The target was a TH1 domain-containing protein, or possibly a single domain of one. Its binding site combined a helix bearing both hydrophobic and charged side chains with neighboring strands and loops.

Target sequence: MAVIGENRGWLNNIEGSPRLFLLTKNNFVLADQKTGQVKASVPLPDLTSVSVSTQSDGFFALKLKEGSASAAKGDFLLNSEHLIEIITKLHRTWTTAADKDQINIDISDEFLVQFKQDKVCVKFIQGGPKNGTSAACKRKNNRLLEVSVPSSP

The starting design was a 63-residue minibinder: SLLERYVNRVALQIFKEFVLKFKNKSKFLNLLEDFREKAKNSSDPEKAVKEFRSKLEYLIEQQ

This is the structural model for those sequences.
């Protein structure tokens, strides 16, 4: 089991929350970083694709198979400076658990995620806070989430 | 550490530039993780990055 801390996750809320990412042989798990409360436990075969932002250093989405039991929770938008470690370990474990060669990976400055009943377009734009340590998320409407990313390292 | 942050940032840039160019993404991801680990201990991390990019370009040409 791998445990990766210092992540932020958007599960049906406007503000990202600190999350632990846990990876077992058969599931990935998102837990509250402070309390350890499990917020989601997803069988790896329910994961279909990973989308990664061209415009940021750490935003990605884990997208679920439509019609799966896990899909009722929606997709997961994550931000992590451990993105490479997460994707590498996830892909390695996923290929075994799903009995497939490769997960679909998409690189884009916008992607669709399911939040509750809504398919939300997540758009990444330059021009976040001048200090550059946090992205700002603004829900413009039920179909659009704008993420303003810092322009610096 | 500053070296770890530099290597992780460069690794993410390399991931975004190359992952879709590799037919075998598992091979690419394994090469990238190996690079990340080795570069964090390198006496010349900028040279390590340059050599790794050249290796990836060569491998893409051969596939």
């Amino acid at each position: 089991m791998a445990v990766i801390g210092e992540n932020r996750g958007w599960l049906n809320n406007i503000e990202g929350s600190p999350r632990l990412f846990l990876l077992t042989k058969n599931n990935f798990v998102l837990a509250d970083q402070k309390t350890g409360q499990v917020k989601a436990s997803v069988p790896l075969p329910d994961l279909t694709s990973v989308s990664v932002s061209t415009q940021s250093d750490g935003f990605f989405a884990l997208k679920l198979k439509e019609g799966s039991a896990s899909a009722a929770k929606g997709d997961f938008l994550l931000n992590s400076e451990h993105l490479i470690e997460i994707i590498t370990k996830l892909h390695r474990t996923w290929t075994t658990a799903a009995d497939k060669d490769q997960i679909n990976i998409d690189i884009s400055d916008e992607f669709l995620v399911q939040f509750k009943q809504d398919k939300v377009c997540v758009k990444f734009i330059q021009g976040g806070p001048k200090n550059g340590t946090s992205a700002a998320c603004k829900r413009k409407n039920n179909r659009l989430l704008e993420v303003s990313v810092p322009s610096s390292p | 550490s500053l070296l770890e942050r530099y290597v992780n940032r460069v690794a993410l840039q390399i991931f975004k530039e190359f992952v879709l160019k590799f037919k075998n993404k598992s091979k690419f991801l394994n090469l990238l993780e190996d690079f990340r680990e080795k570069a964090k201990n390198s006496s010349d991390p900028e040279k390590a990055v340059k050599e790794f990019r050249s290796k990836l370009e060569y491998l893409i040409e051969q596939q």

None of these binders was made or tested, and all structures and outcomes were computed. Helix 1 of the binder laid L12, F15, V19 and L20 across a hydrophobic surface that included target V52, L83, I84, I105 and I107. Helix 2 met target I84, H91, R92 and Q102. Each step was compared with the baseline, the best design up to that point.

In step 1, predicted binding with A11Y+L29S worsened sharply. Binder A11, in helix 1, had only grazed target I84, while L29, in helix 2, had rested against target H91. The variant could not be placed reliably on the target. Tyrosine may have crowded the interface, or serine may have removed useful packing, but their effects could not be separated. The starting design remained the baseline.

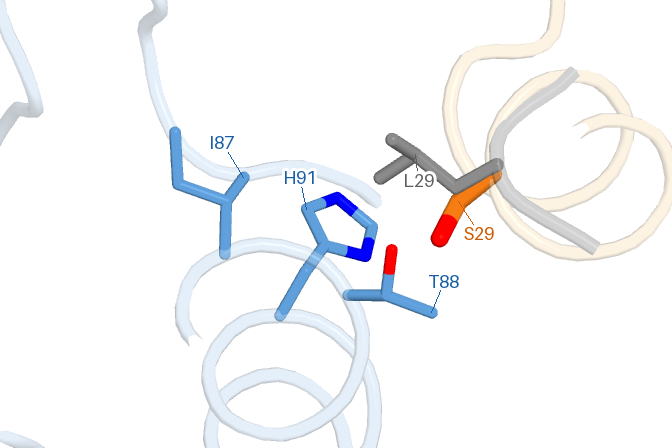
Binder L29S, overlaid on the earlier design's pose, with the old side chain in gray, the new one in orange and target I87, T88 and H91 in blue. Only one of the repeated predictions is pictured each time, with dashes for its possible hydrogen bonds; a bond that most other predictions lack is treated as absent in the text.

In step 2, grafting L12R onto the baseline left its predicted grip about the same. Arginine preserved the contacts that this helix 1 leucine had made with target D57, L83 and I84, adding a salt bridge to D57 and a hydrogen bond to the backbone of target E81. The cost of partly burying a charge may have canceled those gains. The mutation was not kept.

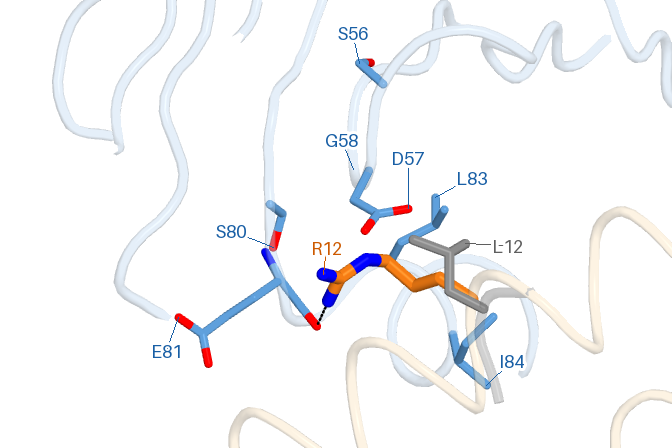
Binder L12R with target S56, D57, E81, L83 and I84.

In step 3, the L20M+E33N variant was predicted to bind worse than the baseline. Methionine in helix 1 touched target I107 as leucine had, and asparagine in helix 2 settled against target T88, which glutamate had only brushed. Elsewhere, binder V19 and K25 lost their packing against target I105. That loosening may explain the result, though it could not be assigned to either mutation. Both were dropped.

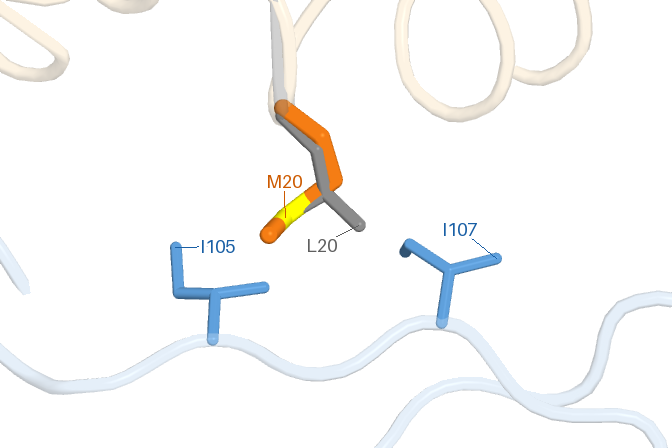
Binder L20M with target I105 and I107.

Step 4, N24Q, amounted to a neutral change in predicted binding. This residue lay in the binder loop between helices 1 and 2, and either amide only skimmed target Q102. Binder S26 lost its hydrogen bond to target H91 with little apparent cost. The baseline kept N24.

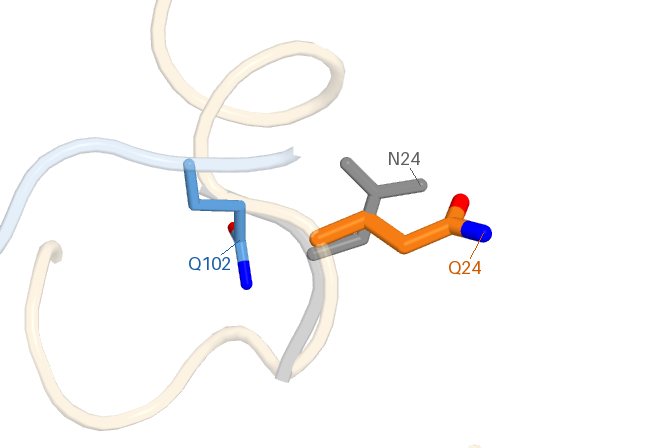
Binder N24Q with target Q102.

In step 5, V19Y+K40R favored binding in the prediction. Tyrosine in helix 1 lay against target I105 and I107, as valine had, while position 40 in helix 2 made no lasting contact before or after. Binder A11 gained packing against target I84, F15 reached target I107, and R5 formed a salt bridge with target E81, although some contacts of binder L20, K23 and K25 disappeared. The broad ring plausibly covered the strand isoleucines better, but neither mutation was tried alone. The pair entered the baseline.

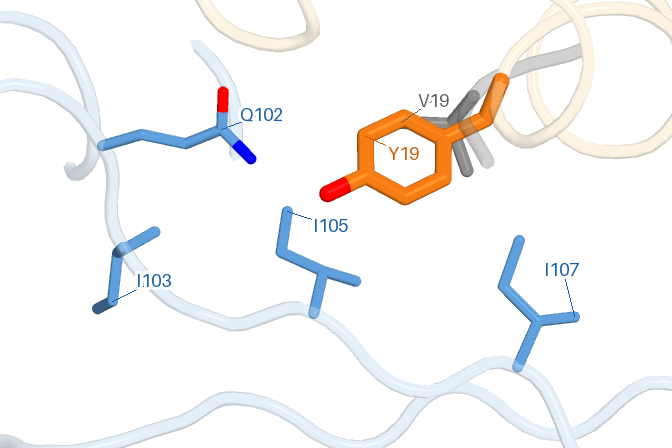
Binder V19Y with target Q102, I103, I105 and I107.

In step 6, K25L was strongly unfavorable for predicted binding. Lysine, near the start of helix 2, had packed against target Q102 and made a backbone hydrogen bond to it. Leucine extended the packing to target H91 and I105 but lost that bond, and binder L32 lost contact with target T88. A hydrophobic side chain may have drawn the end of the helix out of position, so that added packing came at a high price. Lysine was retained.

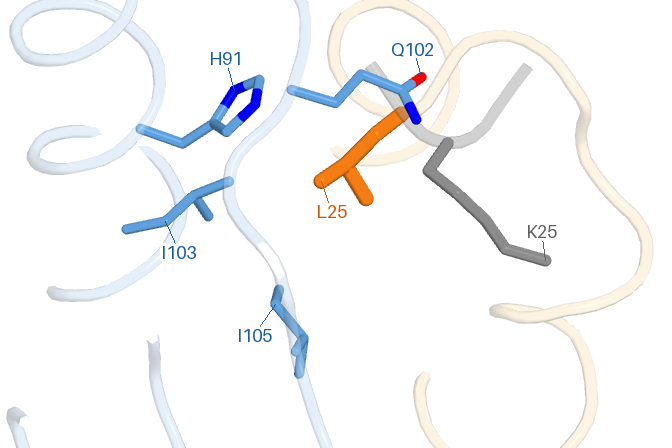
Binder K25L with target H91, Q102, I103 and I105.

In step 7, predicted binding with R36M improved. The helix 2 arginine had formed a salt bridge with target E85 but also sat near the positive charge of target K89. Methionine gave up the bridge, escaped the like charge and packed against both target I84 and E85. A flexible, uncharged side chain apparently suited this border between hydrophobic and charged surfaces. R36M joined V19Y+K40R in the baseline.

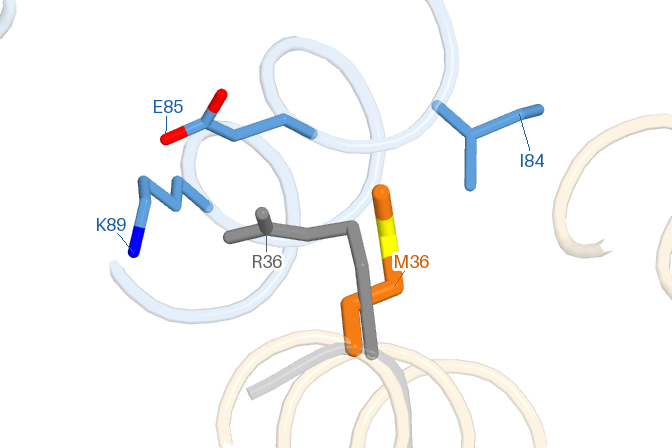
Binder R36M with target I84, E85 and K89.

In step 8, adding E4D+E33L to the baseline loosened its predicted grip. Shortening the acid at position 4, in helix 1, withdrew it from the like-charged target E85. In helix 2, leucine packed against target E85 and T88 but could not replace the salt bridges from binder E33 to target K89 and R92. Their loss probably outweighed any relief of repulsion, and the pair was set aside.

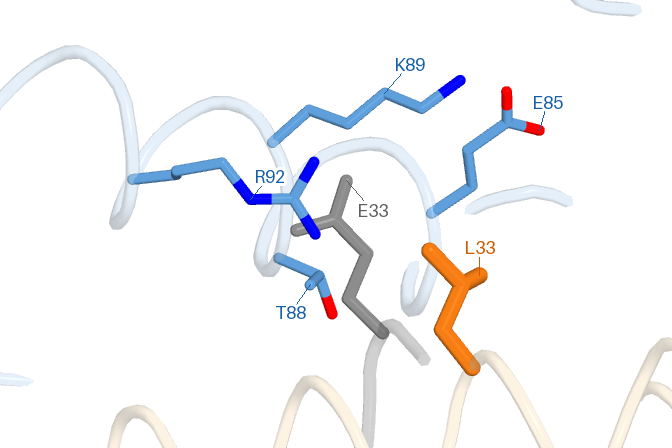
Binder E33L with target E85, T88, K89 and R92.

In step 9, the S26Q+R40E variant was predicted to bind far worse than the baseline. Binder S26 had tied helix 2 to target H91, Q102 and the backbone of D101 through hydrogen bonds. Glutamine held on only to H91, perhaps because it was too long to fit close to the target loop. At position 40, glutamate lost a faint contact with target E85 and brought negative charge to an acidic neighborhood. Either mutation could have contributed, and neither was kept.

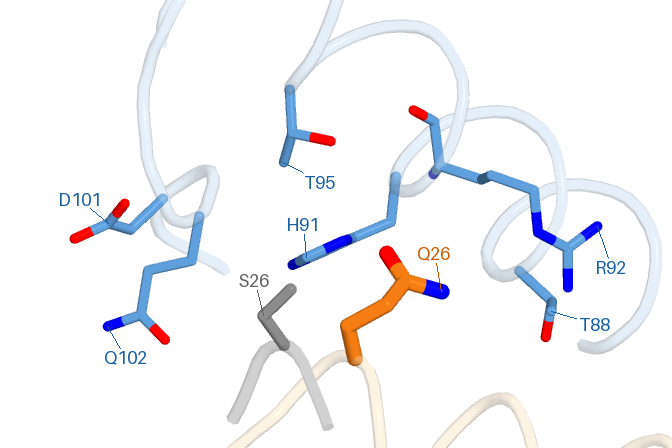
Binder S26Q with target T88, H91, R92, T95, D101 and Q102.

Step 10, F15V+M36V, was a large predicted setback. The F15 ring in helix 1 had spanned target V52, I84 and I107, whereas valine reached only I107. Valine at binder position 36 kept target I84 but lost E85, and the whole binder shifted. Shrinking both side chains probably left too little bulk to seat the helices. The baseline stood.

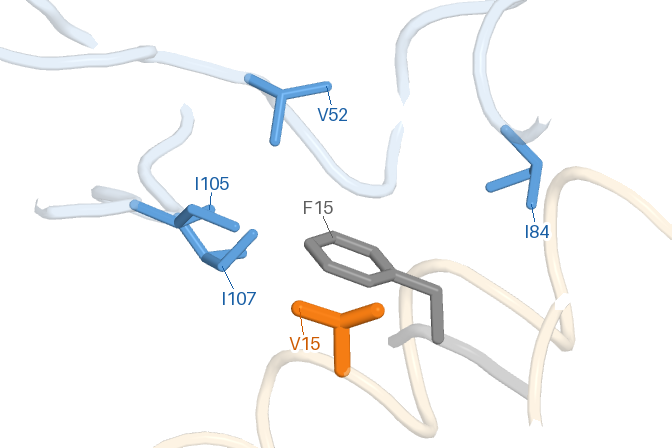
Binder F15V with target V52, I84, I105 and I107.

In step 11, N8I within helix 1 strongly disfavored binding in the prediction. Asparagine had formed a hydrogen bond to the backbone of target E81. Isoleucine still touched that loop residue, but its side chain had no polar group to make the bond. Packing of binder A11 against target I84 and L12 against target S56 also disappeared, suggesting that N8 helped align the helix. Asparagine stayed.

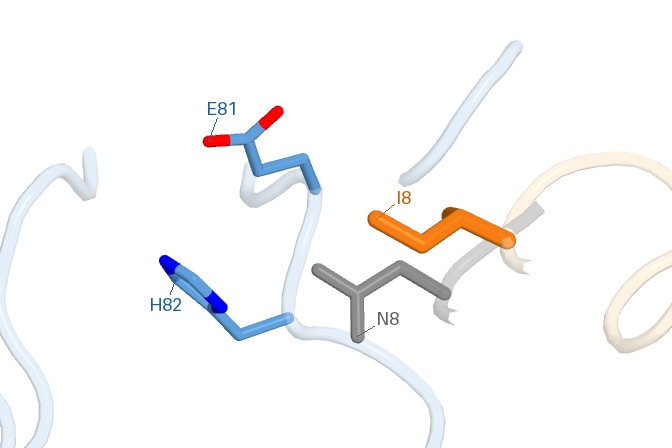
Binder N8I with target E81 and H82.

In step 12, K25R was about neutral for predicted binding. Arginine reproduced both the packing against target Q102 and the backbone hydrogen bond to it. Set beside K25L, this suggested that a long, positively charged side chain preserved the local geometry. With no clear gain, the baseline kept lysine.

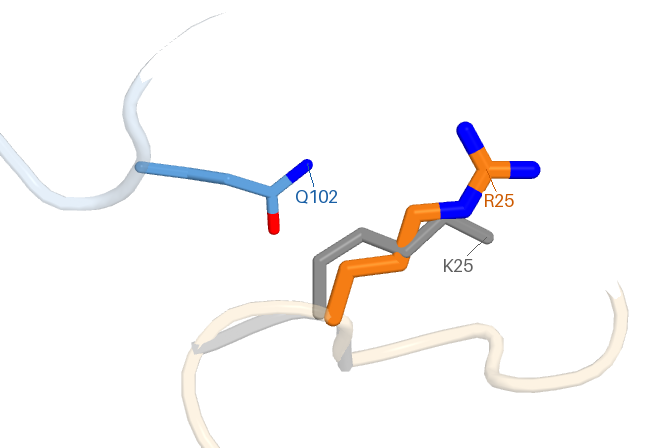
Binder K25R with target Q102.

In step 13, predicted binding with L29F+M36L worsened. Phenylalanine kept the contacts of L29 with target H91 and I105 and added I87 and T88, but hydrogen bonds from binder S26 to target H91 and from binder N30 to target R92 were lost. Leucine at position 36 hardly reached target I84. The ring may have displaced helix 2, or leucine may have lacked the reach of methionine. Both mutations were discarded.

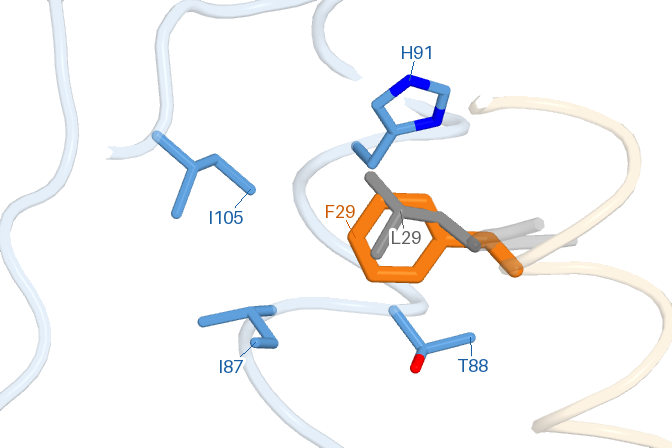
Binder L29F with target I87, T88, H91 and I105.

In step 14, grafting F15M+M36F onto the baseline weakened its predicted hold. Methionine at position 15 kept target I84 and I107 but exchanged V52 for I105, while phenylalanine at position 36 met the same target residues as before. Binder L12 moved off target S56 and L83 toward D57. The contacts gave no clear explanation, although a flexible chain may have filled the space at position 15 less well than a ring. The baseline was unchanged.

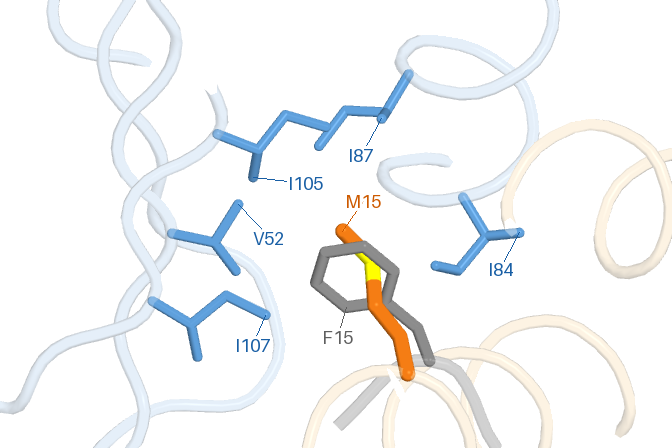
Binder F15M with target V52, I84, I87, I105 and I107.

In step 15, the Y19R+K25F variant was expected to bind far worse than the baseline. Arginine at position 19 lost target I105 and brought a charge to the hydrophobic surface at I107. Phenylalanine at position 25 packed against target Q102 and I105 but, like leucine earlier, lost the backbone hydrogen bond to Q102. Both mutations were plausible causes, and both were dropped.

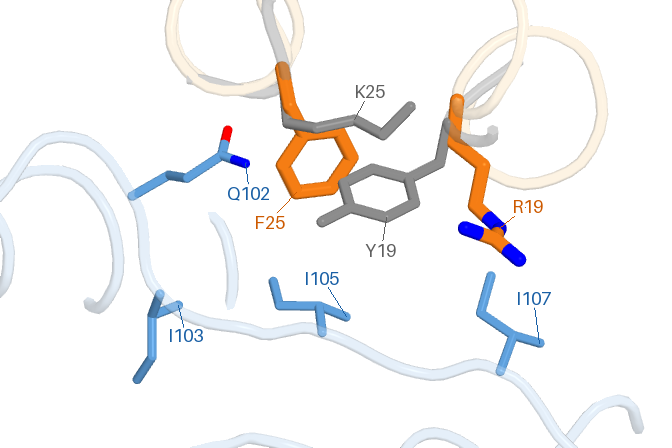
Binder Y19R+K25F with target Q102, I103, I105 and I107.

Step 16, F15Y+D34E, came out as a major setback in the prediction. Tyrosine retained the packing partners of F15 and added target I87, but it carried a hydroxyl into hydrophobic surroundings, where shedding water is costly. In helix 2, the longer acid at position 34 lost the salt bridge to target R92, and binder N30 lost its backbone hydrogen bond to the same arginine. Either disturbance might account for the result. The pair was not adopted.

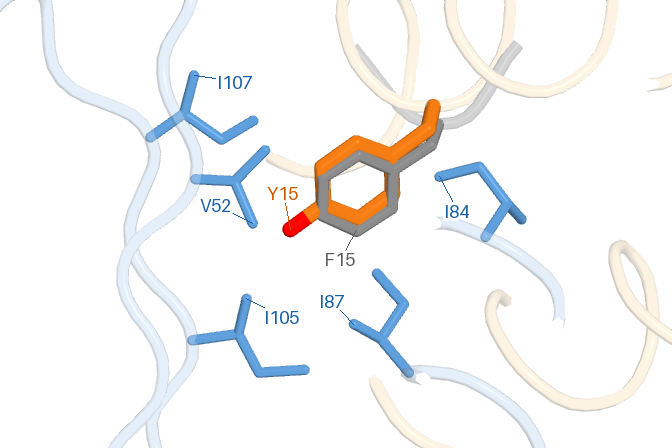
Binder F15Y with target V52, I84, I87, I105 and I107.

In step 17, L32W within helix 2 was computed to disfavor binding strongly. Leucine had fitted against target I84 and T88, while tryptophan touched only I84. The binder moved on the target, and its N8 lost both its hydrogen bond and its packing with target E81. The indole ring was probably too large for the space between the binder and target helices, so L32 remained.

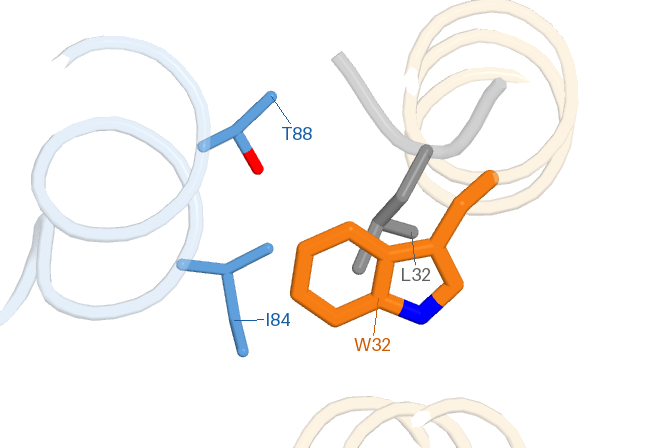
Binder L32W with target I84 and T88.

In step 18, N30T was roughly neutral for predicted binding. The helix 2 asparagine had rested against target R92 and made a backbone hydrogen bond to it, whereas threonine made no persistent contact. Binder E33 also lost its salt bridge to target K89. These interactions seemed dispensable here, perhaps because binder acids still engaged R92. The mutation was not carried forward.

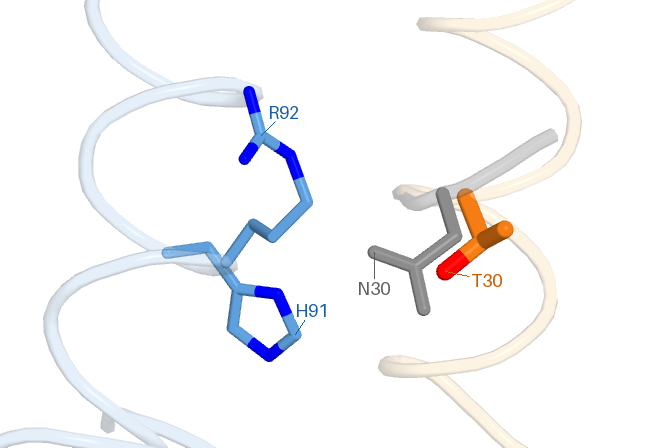
Binder N30T with target H91 and R92.

In step 19, predicted binding with R9E+A11L held about level. Position 9 in helix 1 had no stable target contact with either charge, and leucine at position 11 met target I84 as alanine had. Binder M36 lost its own contact with I84, so the larger side chain may simply have redistributed the packing. The baseline stayed as it was.

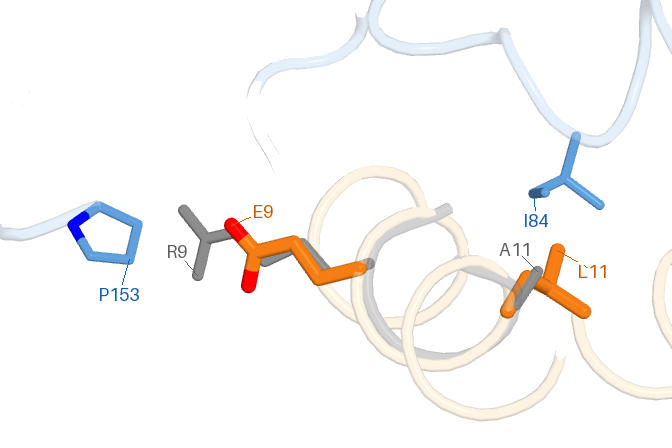
Binder R9E+A11L with target I84 and P153.

The best design overall carried V19Y+R36M+K40R. It was predicted to bind far better than the starting design, and its interface was modeled with confidence.

Final sequence: SLLERYVNRVALQIFKEFYLKFKNKSKFLNLLEDFMEKARNSSDPEKAVKEFRSKLEYLIEQQ

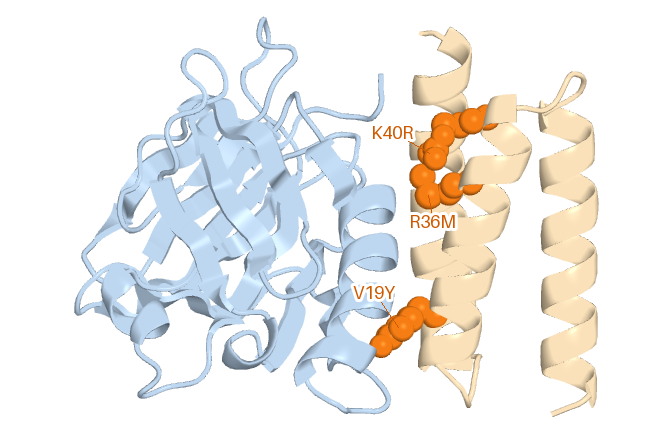
The final complex, with the target in pale blue, the binder in pale orange and the side chains changed by V19Y+R36M+K40R as orange spheres.

The predictions favored a binder that covered the target's hydrophobic surface at V52, I84, I105 and I107 with side chains of matching size. On the binder, this meant phenylalanine at 15, tyrosine at 19, leucine at 29 and 32, and methionine at 36. The evidence was most direct at 32 and 36, where single mutations showed a predicted preference for leucine over tryptophan and methionine over arginine. The other preferences were inferred from paired mutations.

Around that core, the predictions favored polar anchors: binder N8 for the backbone of target E81, lysine or arginine at 25 beside target Q102 and, less certainly, a small serine at 26 near target H91 and D101 and the acids E33 and D34 facing target R92. Binder positions 9, 12, 24 and 30 tolerated the replacements tried, and 11 accepted leucine. The changes to avoid, by these predictions, were hydrophobic replacements for the polar anchors, excess bulk at 32, and probably any shrinking of F15 or addition of polarity to it.